Q: What chemical problem does this site pose?

A: The target is a DUF4440 domain-containing protein from bacteria of the candidate phyla, and the binder is a nanobody, a single antibody domain that reaches out with three loops. The site mixes greasy strand residues with charged ones of both signs and with exposed backbone. A binder has to cover the greasy part with nonpolar side chains while still giving the charges and the backbone suitable partners. All the structures here are modelled, and every verdict on binding rests on computed interface scores, not on experiment.

Target sequence: MPARTPEDCDRLFAEHVNAGDLEALLALYEPGCSLVPADGGVATGHAAIREVLGRLVAMRPAIRTEIVKTLRTGDDLAIVYNDWSMTAKHADGTPIERSGKALEIVRRRADGTWRFAIDDPFARG

Starting nanobody sequence: QVQLVESGGGLVQAGGSLRLSCAASGSTDSINIMGWYRQAPGKQRDFLAVIRYDGDTNYADSVKGRFTISRDNAKNTAYLQMNSLKVEDTAVYYCAAWARSDKARTYWGQGTQVTVSS

Backbone model:
Amino acid sequence: MPARTPEDCDRLFAEHVNAGDLEALLALYEPGCSLVPADGGVATGHAAIREVLGRLVAMRPAIRTEIVKTLRTGDDLAIVYNDWSMTAKHADGTPIERSGKALEIVRRRADGTWRFAIDDPFARG
Amino acid sequence: QVQLVESGGGLVQAGGSLRLSCAASGSTDSINIMGWYRQAPGKQRDFLAVIRYDGDTNYADSVKGRFTISRDNAKNTAYLQMNSLKVEDTAVYYCAAWARSDKARTYWGQGTQVTVSS
């Protein structure tokens, strides 16, 4: 289902990544969104973001999220602080555990759904 | 369309201060959030600070107490006051902005170089 609140973006992200649904994940991102990965430069736009998300999904992650703060501006823009944790596996089966404190900016689109304008998973730690 | 132009970068000795400016022009009436990032060669682009139109601010832990973001809404300009600069603050500093409505993107400036020498 589409995101109906700023916080839904993170809930649906966790749901879709845990299901391995790359297309549903990508749909949470605006066409001009910037994703700030842990390595490399900023991924801007769906083509670059798909490649980052594809590598994430390939690790078969399980992600949990906790929304710490939501700062709305009017009815169409928000900053969301998301503290997240993840378990996953390297290609050789070696376990991965990771966590981060994200800063996300989300925007309500004309169709009433919310999508990421920037996703910075490690912005606050 | 919105254009962001950073200025105020340069060479500074460790312990010194710089003030960066980011002037927004174009269709600026809807810009609500402005922020600063930086990127050193070979590293990820790092979040530094954001400020909302009402003045509310948020900072990366690494720069709290040393950097202050502010804005002048009449000039559509954000500032980053950087104090107690260290060699590891050397980077290209980028301004970012987000509008309230209908432009599906983050706006990025072209960046301004800050070099901190020992």
């Amino acid at each position: 289902m589409p995101a109906r609140t700023p916080e839904d973006c993170d809930r649906l992200f966790a749901e879709h990544v845990n299901a391995g649904d790359l297309e549903a994940l990508l749909a949470l991102y605006e066409p001009g969104c910037s994703l700030v990965p842990a390595d490399g430069g900023v991924a801007t736009g769906h083509a670059a973001i798909r490649e980052v998300l594809g590598r994430l999904v390939a690790m078969r992650p399980a992600i949990r999220t906790e929304i710490v703060k939501t700062l709305r501006t009017g009815d169409d823009l928000a900053i969301v602080y998301n503290d997240w944790s993840m378990t996953a596996k390297h290609a050789d089966g070696t376990p991965i555990e990771r966590s981060g404190k994200a800063l996300e900016i989300v925007r309500r689109r004309a169709d009433g759904t919310w999508r990421f304008a920037i996703d910075d998973p490690f912005a606050r730690g | 369309q919105v254009q962001l132009v950073e200025s105020g970068g340069g060479l500074v000795q460790a312990g010194g201060s710089l003030r960066l400016s980011c002037a927004a022009s174009g269709s600026t009436d809807s810009i609500n959030i402005m922020g600063w990032y930086r990127q050193a060669p070979g590293k990820q682009r790092d979040f530094l600070a954001v400020i909302r139109y009402d003045g509310d601010t948020n900072y990366a832990d690494s720069v709290k107490g040393r950097f202050t973001i502010s804005r002048d809404n009449a000039k559509n300009t954000a500032y980053l006051q950087m104090n107690s600069l260290k060699v590891e603050d050397t980077a290209v500093y980028y301004c970012a902005a987000w509008a309230r409505s209908d432009k599906a993107r983050t706006y990025w400036g072209q960046g301004t170089q800050v070099t901190v020498s020992s």

Q: How does the starting nanobody meet this surface?

A: In the model, its Ile33 (first loop) and Trp98 (third loop) cover the target's greasy patch: Ile33 lies against Leu77, Ile79 and Ile105, and Trp98 against Ile105 and Ile118. Around them, binder Arg100 forms a salt bridge with target Asp76, Arg52 and Asn58 of the second loop hydrogen-bond to the target, and third-loop residues 104 to 106 run along target Glu30, Gly32 and Ala117. This design is the first parent.

Q: Two neighbours in the third loop change together, K103S and A104L. What is the predicted effect?

A: Predicted affinity is far lower, so the parent stays. In the parent, Lys103 only grazes target Arg107 and Arg109, while Ala104 sits against Glu30 and Pro31 and pairs backbone to backbone with Gly32. The variant has no reliable modelled placement, so its new contacts are unknown. The old contacts don't explain so large a drop, and the two substitutions can't be told apart.

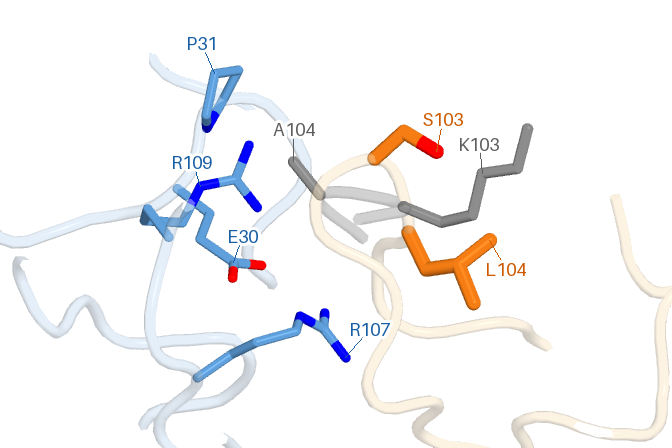
Close-up of K103S and A104L laid onto the earlier design's pose, with old side chains gray, new ones orange and target residues Glu30, Pro31, Arg107 and Arg109 blue. Throughout, dashed lines are the polar contacts of just the one model drawn; only those that persist from model to model count as bonds in the text.

Q: Next come R100P and R105N, both in the third loop. Do they help or hurt?

A: They are expected to hurt, and the parent is kept. Arg100 holds a salt bridge with target Asp76. Arg105 lies against Gly32, and its backbone hydrogen-bonds to Glu30 and Arg107. The model can't place the variant with confidence. A likely factor is charge, since proline can't replace arginine as a partner for Asp76, but the asparagine may share the blame.

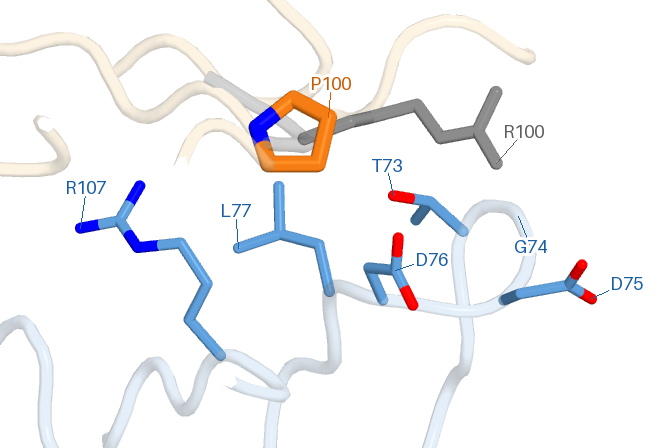
Close-up of R100P, with target residues Thr73, Gly74, Asp75, Asp76, Leu77 and Arg107.

Q: What if R52E in the second loop is combined with R100W in the third?

A: This variant is expected to be a much weaker binder than the parent, which remains in place. Arg52 hydrogen-bonds to Thr73 and to the backbone of Arg72, and rests on Ile79; Arg100 pairs with Asp76. No dependable pose emerges for the variant. The inference is that losing two positive charges, one of them reversed to negative, suits this part of the target poorly. Which loss matters more is unresolved.

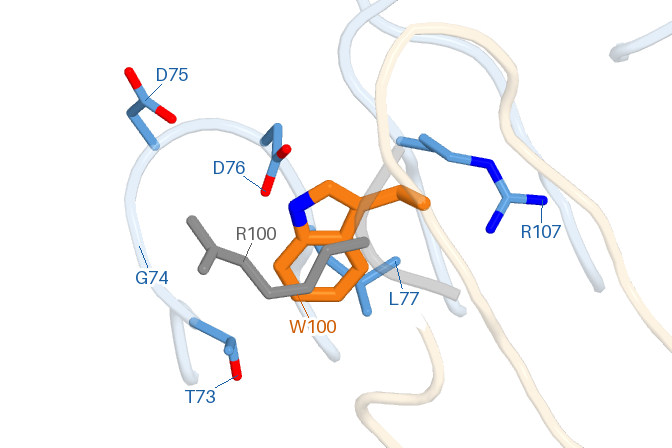
Close-up of R100W laid onto the earlier design's pose, with target residues Thr73, Gly74, Asp75, Asp76, Leu77 and Arg107.

Q: Further along the third loop, A104S and T106I are made together. How does the variant fare?

A: Predicted affinity falls steeply, and the parent is unchanged. Ala104 touches Glu30 and Pro31 and pairs with the backbone of Gly32, while the side chain of Thr106 hydrogen-bonds to the backbone of Ala117. The variant's own contacts can't be read, because its pose is uncertain. One probable cost is that isoleucine's side chain can't form a hydrogen bond, though the serine isn't cleared.

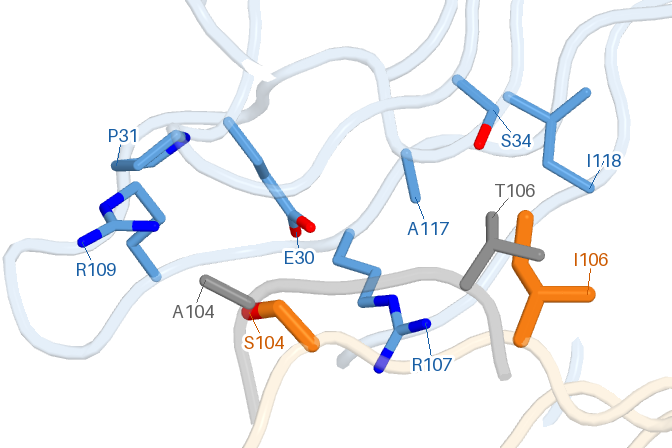
Close-up of A104S and T106I, with target residues Glu30, Pro31, Ser34, Arg107, Arg109, Ala117 and Ile118.

Q: I33Q in the first loop joins N58R in the second. Is the variant a stronger or weaker binder?

A: Weaker, according to the prediction, so the parent carries on. Ile33 nestles among Leu77, Ile79 and Ile105, and Asn58 both touches Tyr81 and hydrogen-bonds to it. The variant again lacks a trustworthy pose. Polar glutamine is probably a poor match for three greasy neighbours, but arginine at 58 could also contribute.

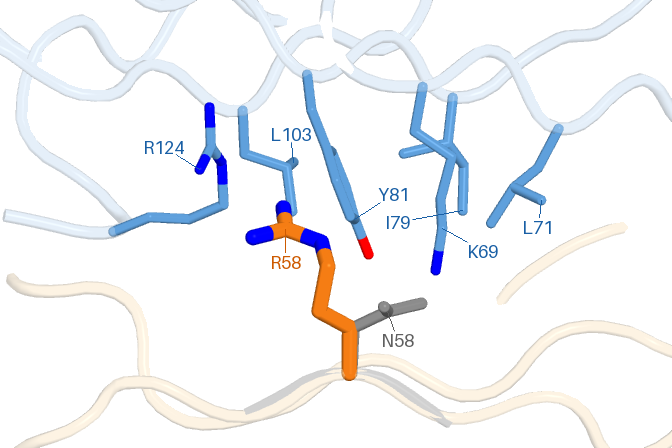
Close-up of N58R laid onto the earlier design's pose, with target residues Lys69, Leu71, Ile79, Tyr81, Leu103 and Arg124.

Q: N32P in the first loop is paired with A104L in the third. What happens?

A: The pair is predicted to improve binding, and this variant becomes the new parent. Asn32 had hydrogen-bonded to Thr73 and touched both Thr73 and Leu77; Pro32 keeps only Leu77. Leu104 retains the backbone pairing with Gly32 and the contact with Glu30 but gives up Pro31. The listed contacts shrink, so they don't explain the gain, and neither substitution can claim it alone.

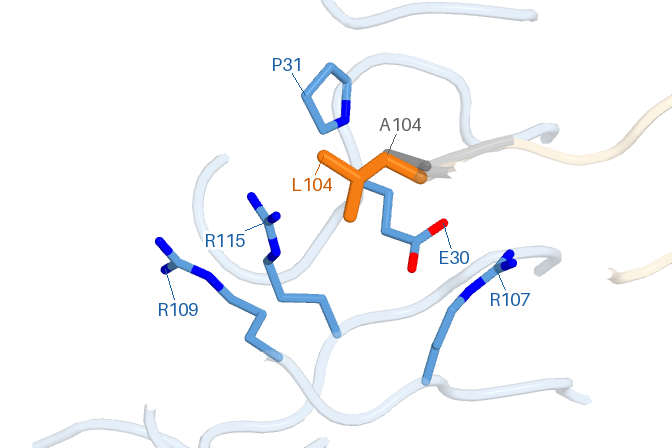
Close-up of A104L, with target residues Glu30, Pro31, Arg107, Arg109 and Arg115.

Q: From this parent, P32E and R100K are tried together. Do they help?

A: They are expected to hurt badly, and the parent holds. Pro32 rests on Leu77, while Arg100 now makes only light contact with Asp76 and Arg107. The variant's placement is too uncertain to show what replaces these. Since lysine keeps the positive charge at 100, the likelier problem is a negative glutamate where a nonpolar side chain met Leu77, but that remains untested on its own.

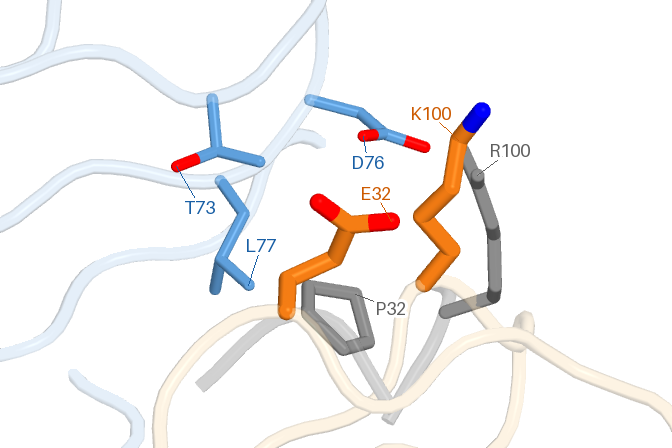
Close-up of P32E and R100K, with target residues Thr73, Asp76 and Leu77.

Q: What is the result of P32T in the first loop with W98V in the third?

A: A far weaker binder is predicted, and the parent stands. Pro32 touches Leu77; Trp98 spreads over Ile105 and Ile118. The model offers no firm pose for the variant. Valine is also greasy but much smaller than tryptophan, so it probably covers less of the two isoleucines. The threonine's share can't be separated out.

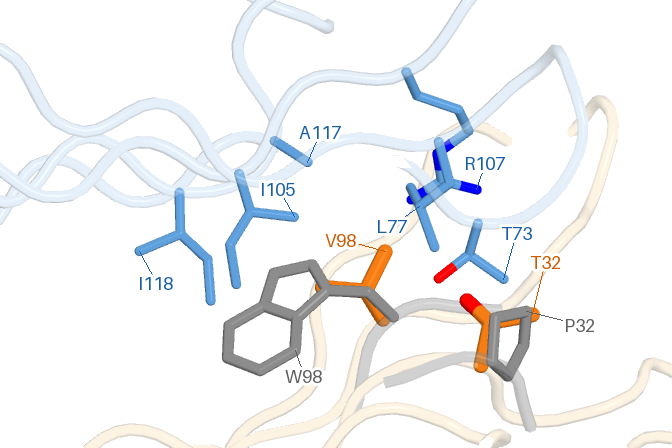
Close-up of P32T and W98V, with target residues Thr73, Leu77, Ile105, Arg107, Ala117 and Ile118.

Q: K103G and R105L alter two third-loop positions at once. What does the model say?

A: Predicted affinity is much lower, so nothing is carried forward. Here the variant's contacts can be read. Gly103 gains backbone hydrogen bonds to Arg107 and Arg109, where Lys103 had merely brushed Arg107. Leu105, however, loses the backbone hydrogen bonds to Glu30 and Arg107 and most of the contact with Gly32. The losses at 105 plausibly outweigh the gains at 103.

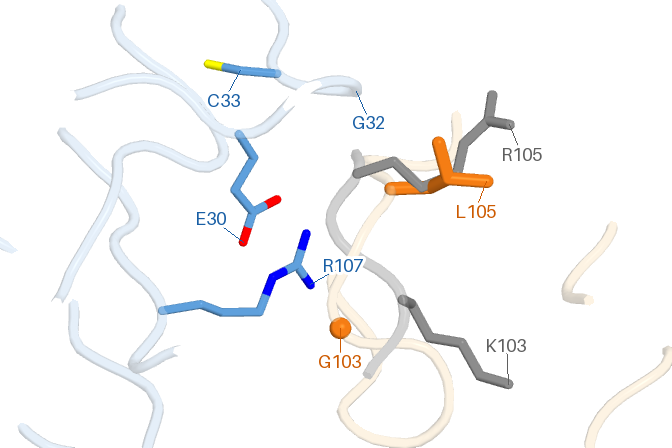
Close-up of K103G and R105L, with target residues Glu30, Gly32, Cys33 and Arg107.

Q: A single substitution, N58V, swaps a polar second-loop side chain for a greasy one. Is it an improvement?

A: Yes, predicted affinity is higher, and the variant becomes the parent. Asn58 had hydrogen-bonded to Tyr81 and lain against it. Val58 gives up that bond, keeps the contact with Tyr81 and adds Leu103. Elsewhere, binder Tyr37 loses a hydrogen bond to Asp120. The inference is that nonpolar contact with Tyr81 and Leu103 is worth more here than the lost hydrogen bonds.

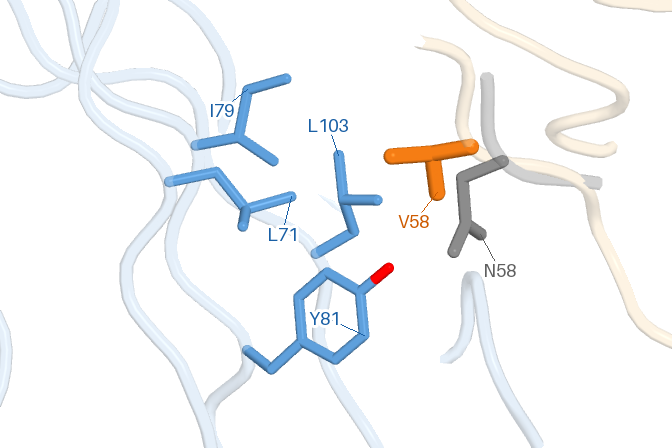
Close-up of N58V, with target residues Leu71, Ile79, Tyr81 and Leu103.

Q: W98Y trades one aromatic side chain for another in the third loop. Is the exchange tolerated?

A: It isn't: the variant is expected to be a far weaker binder, and the parent stays. Trp98 covers Ile105 and Ile118, and with tyrosine the model no longer settles on a clear pose. Being aromatic is evidently not enough in this prediction. Tyrosine is smaller and carries a polar hydroxyl, which probably suits the two isoleucines less well.

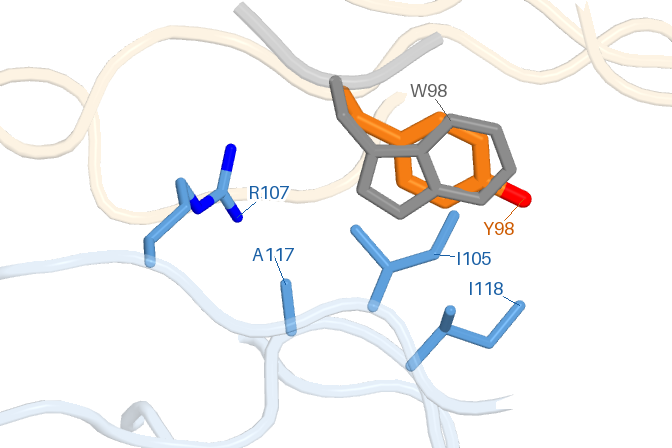
Close-up of W98Y, with target residues Ile105, Arg107, Ala117 and Ile118.

Q: R105H is made alone in the third loop. What follows?

A: The substitution is predicted to impair binding, and the parent is retained. His105 keeps the backbone hydrogen bonds to Glu30 and Arg107 but loses the contact that Arg105 makes with Gly32. The shorter side chain probably explains that loss, so the backbone bonds alone don't preserve the predicted strength.

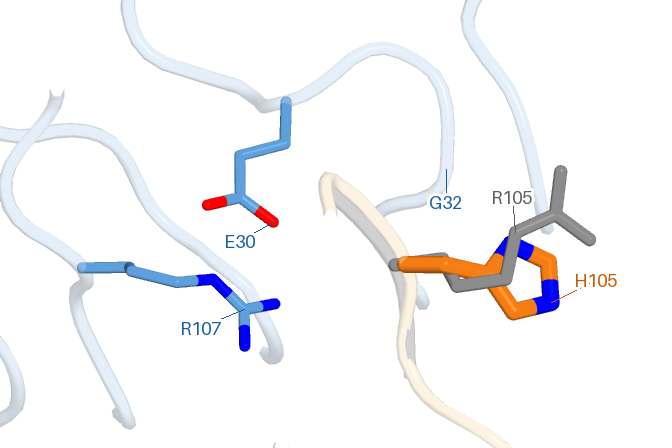
Close-up of R105H, with target residues Glu30, Gly32 and Arg107.

Q: A99P and K103S arrive together, both in the third loop near target Arg107. Better or worse?

A: Better: the variant is expected to be a stronger binder and becomes the parent. Pro99 keeps the backbone hydrogen bond to Arg107 that Ala99 made. Ser103 now hydrogen-bonds to Arg107, which Lys103 barely met. Replacing a positive side chain beside a positive arginine with a small polar one is a reasonable explanation, but the proline may contribute too.

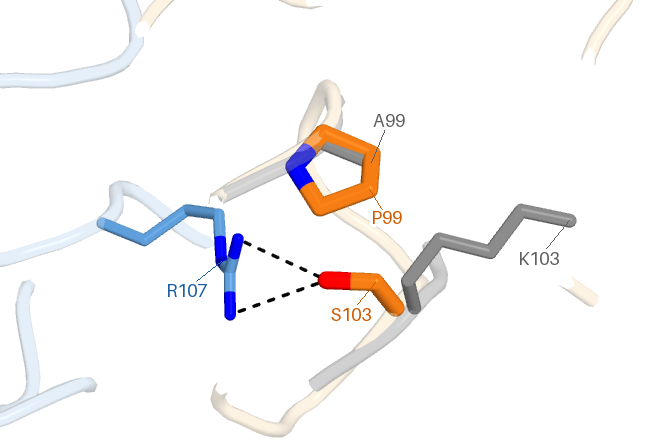
Close-up of A99P and K103S, with target residue Arg107.

Q: I33T changes one first-loop residue in the middle of the greasy patch. What is its effect?

A: Predicted affinity drops sharply, and the parent remains. Ile33 touches Leu77, Ile79 and Ile105, whereas the threonine variant has no pose worth trusting. Threonine is smaller and more polar, so it probably fills this nonpolar spot less well.

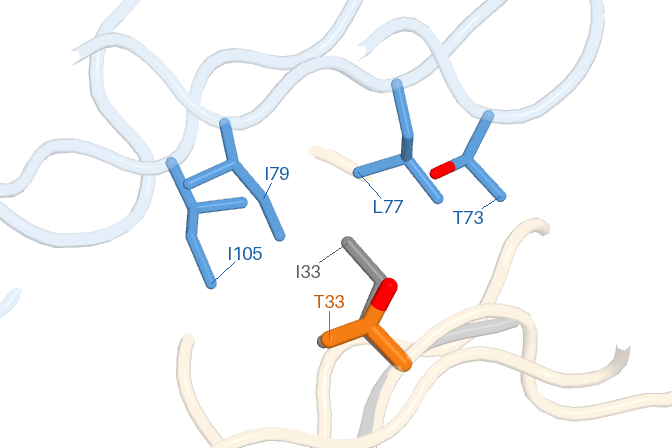
Close-up of I33T laid onto the earlier design's pose, with target residues Thr73, Leu77, Ile79 and Ile105.

Q: L104A returns position 104 to the residue it had at the start. Does that matter?

A: Hardly: predicted affinity is about the same, and the parent is kept. Leu104 and Ala104 both pair backbone to backbone with Gly32, and alanine adds contact with Pro31. The shared backbone link may be why the side chain makes so little difference.

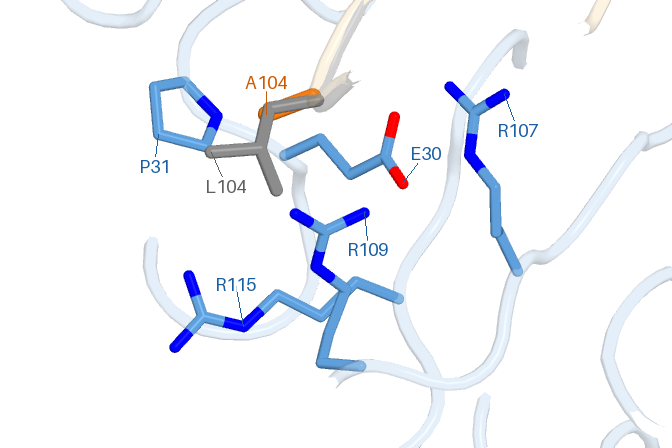
Close-up of L104A, with target residues Glu30, Pro31, Arg107, Arg109 and Arg115.

Q: Suppose the same L104A is joined by S103N. What then?

A: The variant is expected to bind far more weakly, and the parent stays. Ala104 keeps its pairing with Gly32 and touches Glu30, but Asn103 loses the hydrogen bond that Ser103 makes to Arg107. Because L104A alone changes almost nothing in this parent, the asparagine is the probable source of the drop.

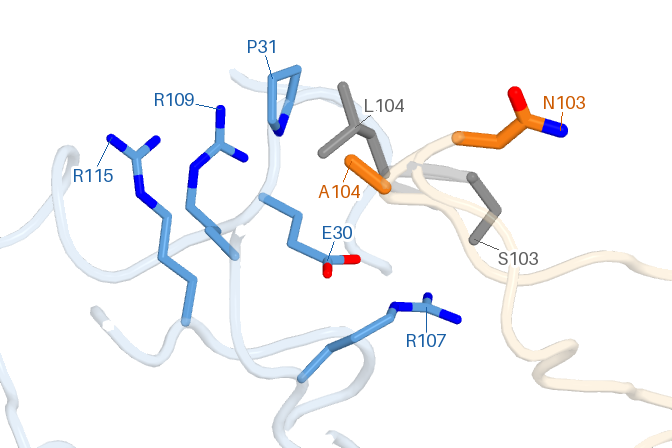
Close-up of S103N and L104A, with target residues Glu30, Pro31, Arg107, Arg109 and Arg115.

Q: R52Q in the second loop is combined with S103D in the third. How does this turn out?

A: The pair is predicted to impair binding, so the parent is unchanged. Gln52 still rests on Ile79 but exchanges the hydrogen bond to the backbone of Arg72 for one to Thr73. Asp103 has no lasting contact, although a negative charge might be expected to attract Arg107. Leu104 gains contact with Glu30 and Pro31, evidently without making up the difference. The two substitutions can't be separated.

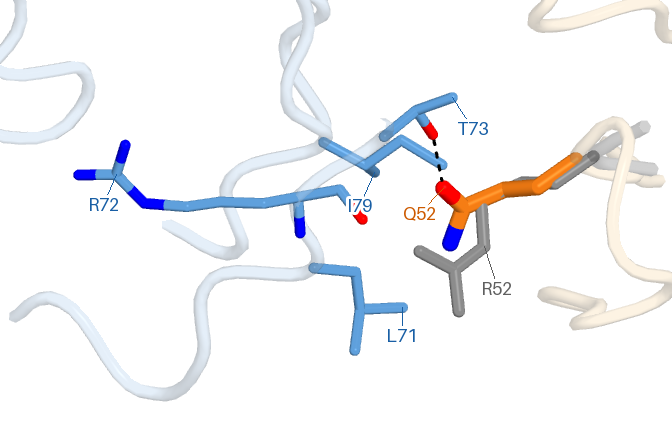
Close-up of R52Q, with target residues Leu71, Arg72, Thr73 and Ile79.

Q: V58L and L104F both enlarge greasy side chains. Does the extra bulk pay off?

A: No, predicted affinity is far lower, and the parent stands. Leu58 still meets Tyr81, and Phe104 keeps its pairing with Gly32 while reaching Arg109. Yet Ser103 loses its hydrogen bond to Arg107, and Thr106 its backbone pairing with Gly32. The larger side chains may disturb the third loop, though which one is responsible is unclear.

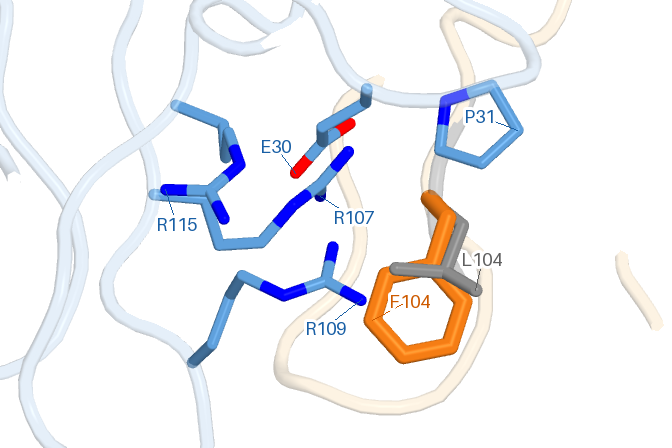
Close-up of L104F, with target residues Glu30, Pro31, Arg107, Arg109 and Arg115.

Q: Which design is the best overall?

A: It is the parent that came from A99P with K103S. Relative to the starting nanobody it carries N32P, N58V, A99P, K103S and A104L, and its predicted affinity is far higher. The model is confident of its interface, but whether it really binds is unknown.

Best design sequence: QVQLVESGGGLVQAGGSLRLSCAASGSTDSIPIMGWYRQAPGKQRDFLAVIRYDGDTVYADSVKGRFTISRDNAKNTAYLQMNSLKVEDTAVYYCAAWPRSDSLRTYWGQGTQVTVSS

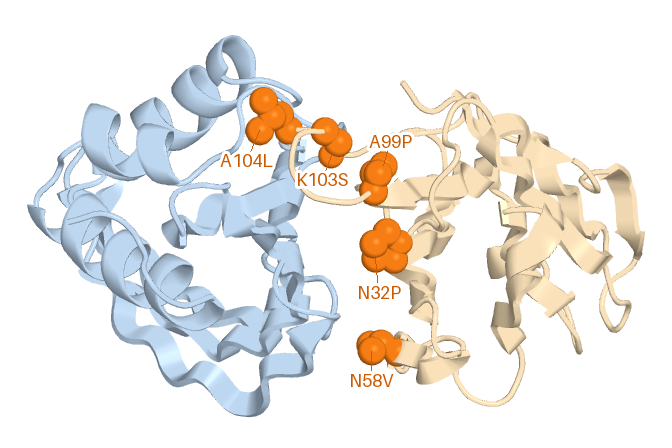
The whole final complex, with the target pale blue, the binder pale orange and the side chains that differ from the start shown as orange spheres.

Q: What does this target want from a binder?

A: The predictions favor a greasy centre above all. Position 33 needs isoleucine against Leu77, Ile79 and Ile105, since threonine alone costs a great deal. Position 98 needs tryptophan over Ile105 and Ile118, since even tyrosine fails. Position 58 does better with valine than with asparagine beside Tyr81; arginine and leucine appear there only in losing pairs.

Around that centre, Arg105 is worth keeping, because histidine alone weakens the prediction. Arg100 faces Asp76 and Arg52 reaches the backbone of Arg72. Every replacement at these two positions loses, but always alongside another substitution, so the case for them is softer. The same caution covers Thr106, whose side chain reaches the backbone of Ala117.

Near Arg107, serine at 103 looks suitable and asparagine doubtful, yet serine also appears in an early losing pair, so its benefit depends on context. At 104, leucine and alanine are nearly equal, while serine and phenylalanine occur only in losing pairs. Proline at 32 and at 99 sits in the best design, but neither is tested alone.

The main things to avoid are polar side chains in the greasy centre and changes that cost the third loop its contacts with Gly32 and Arg107.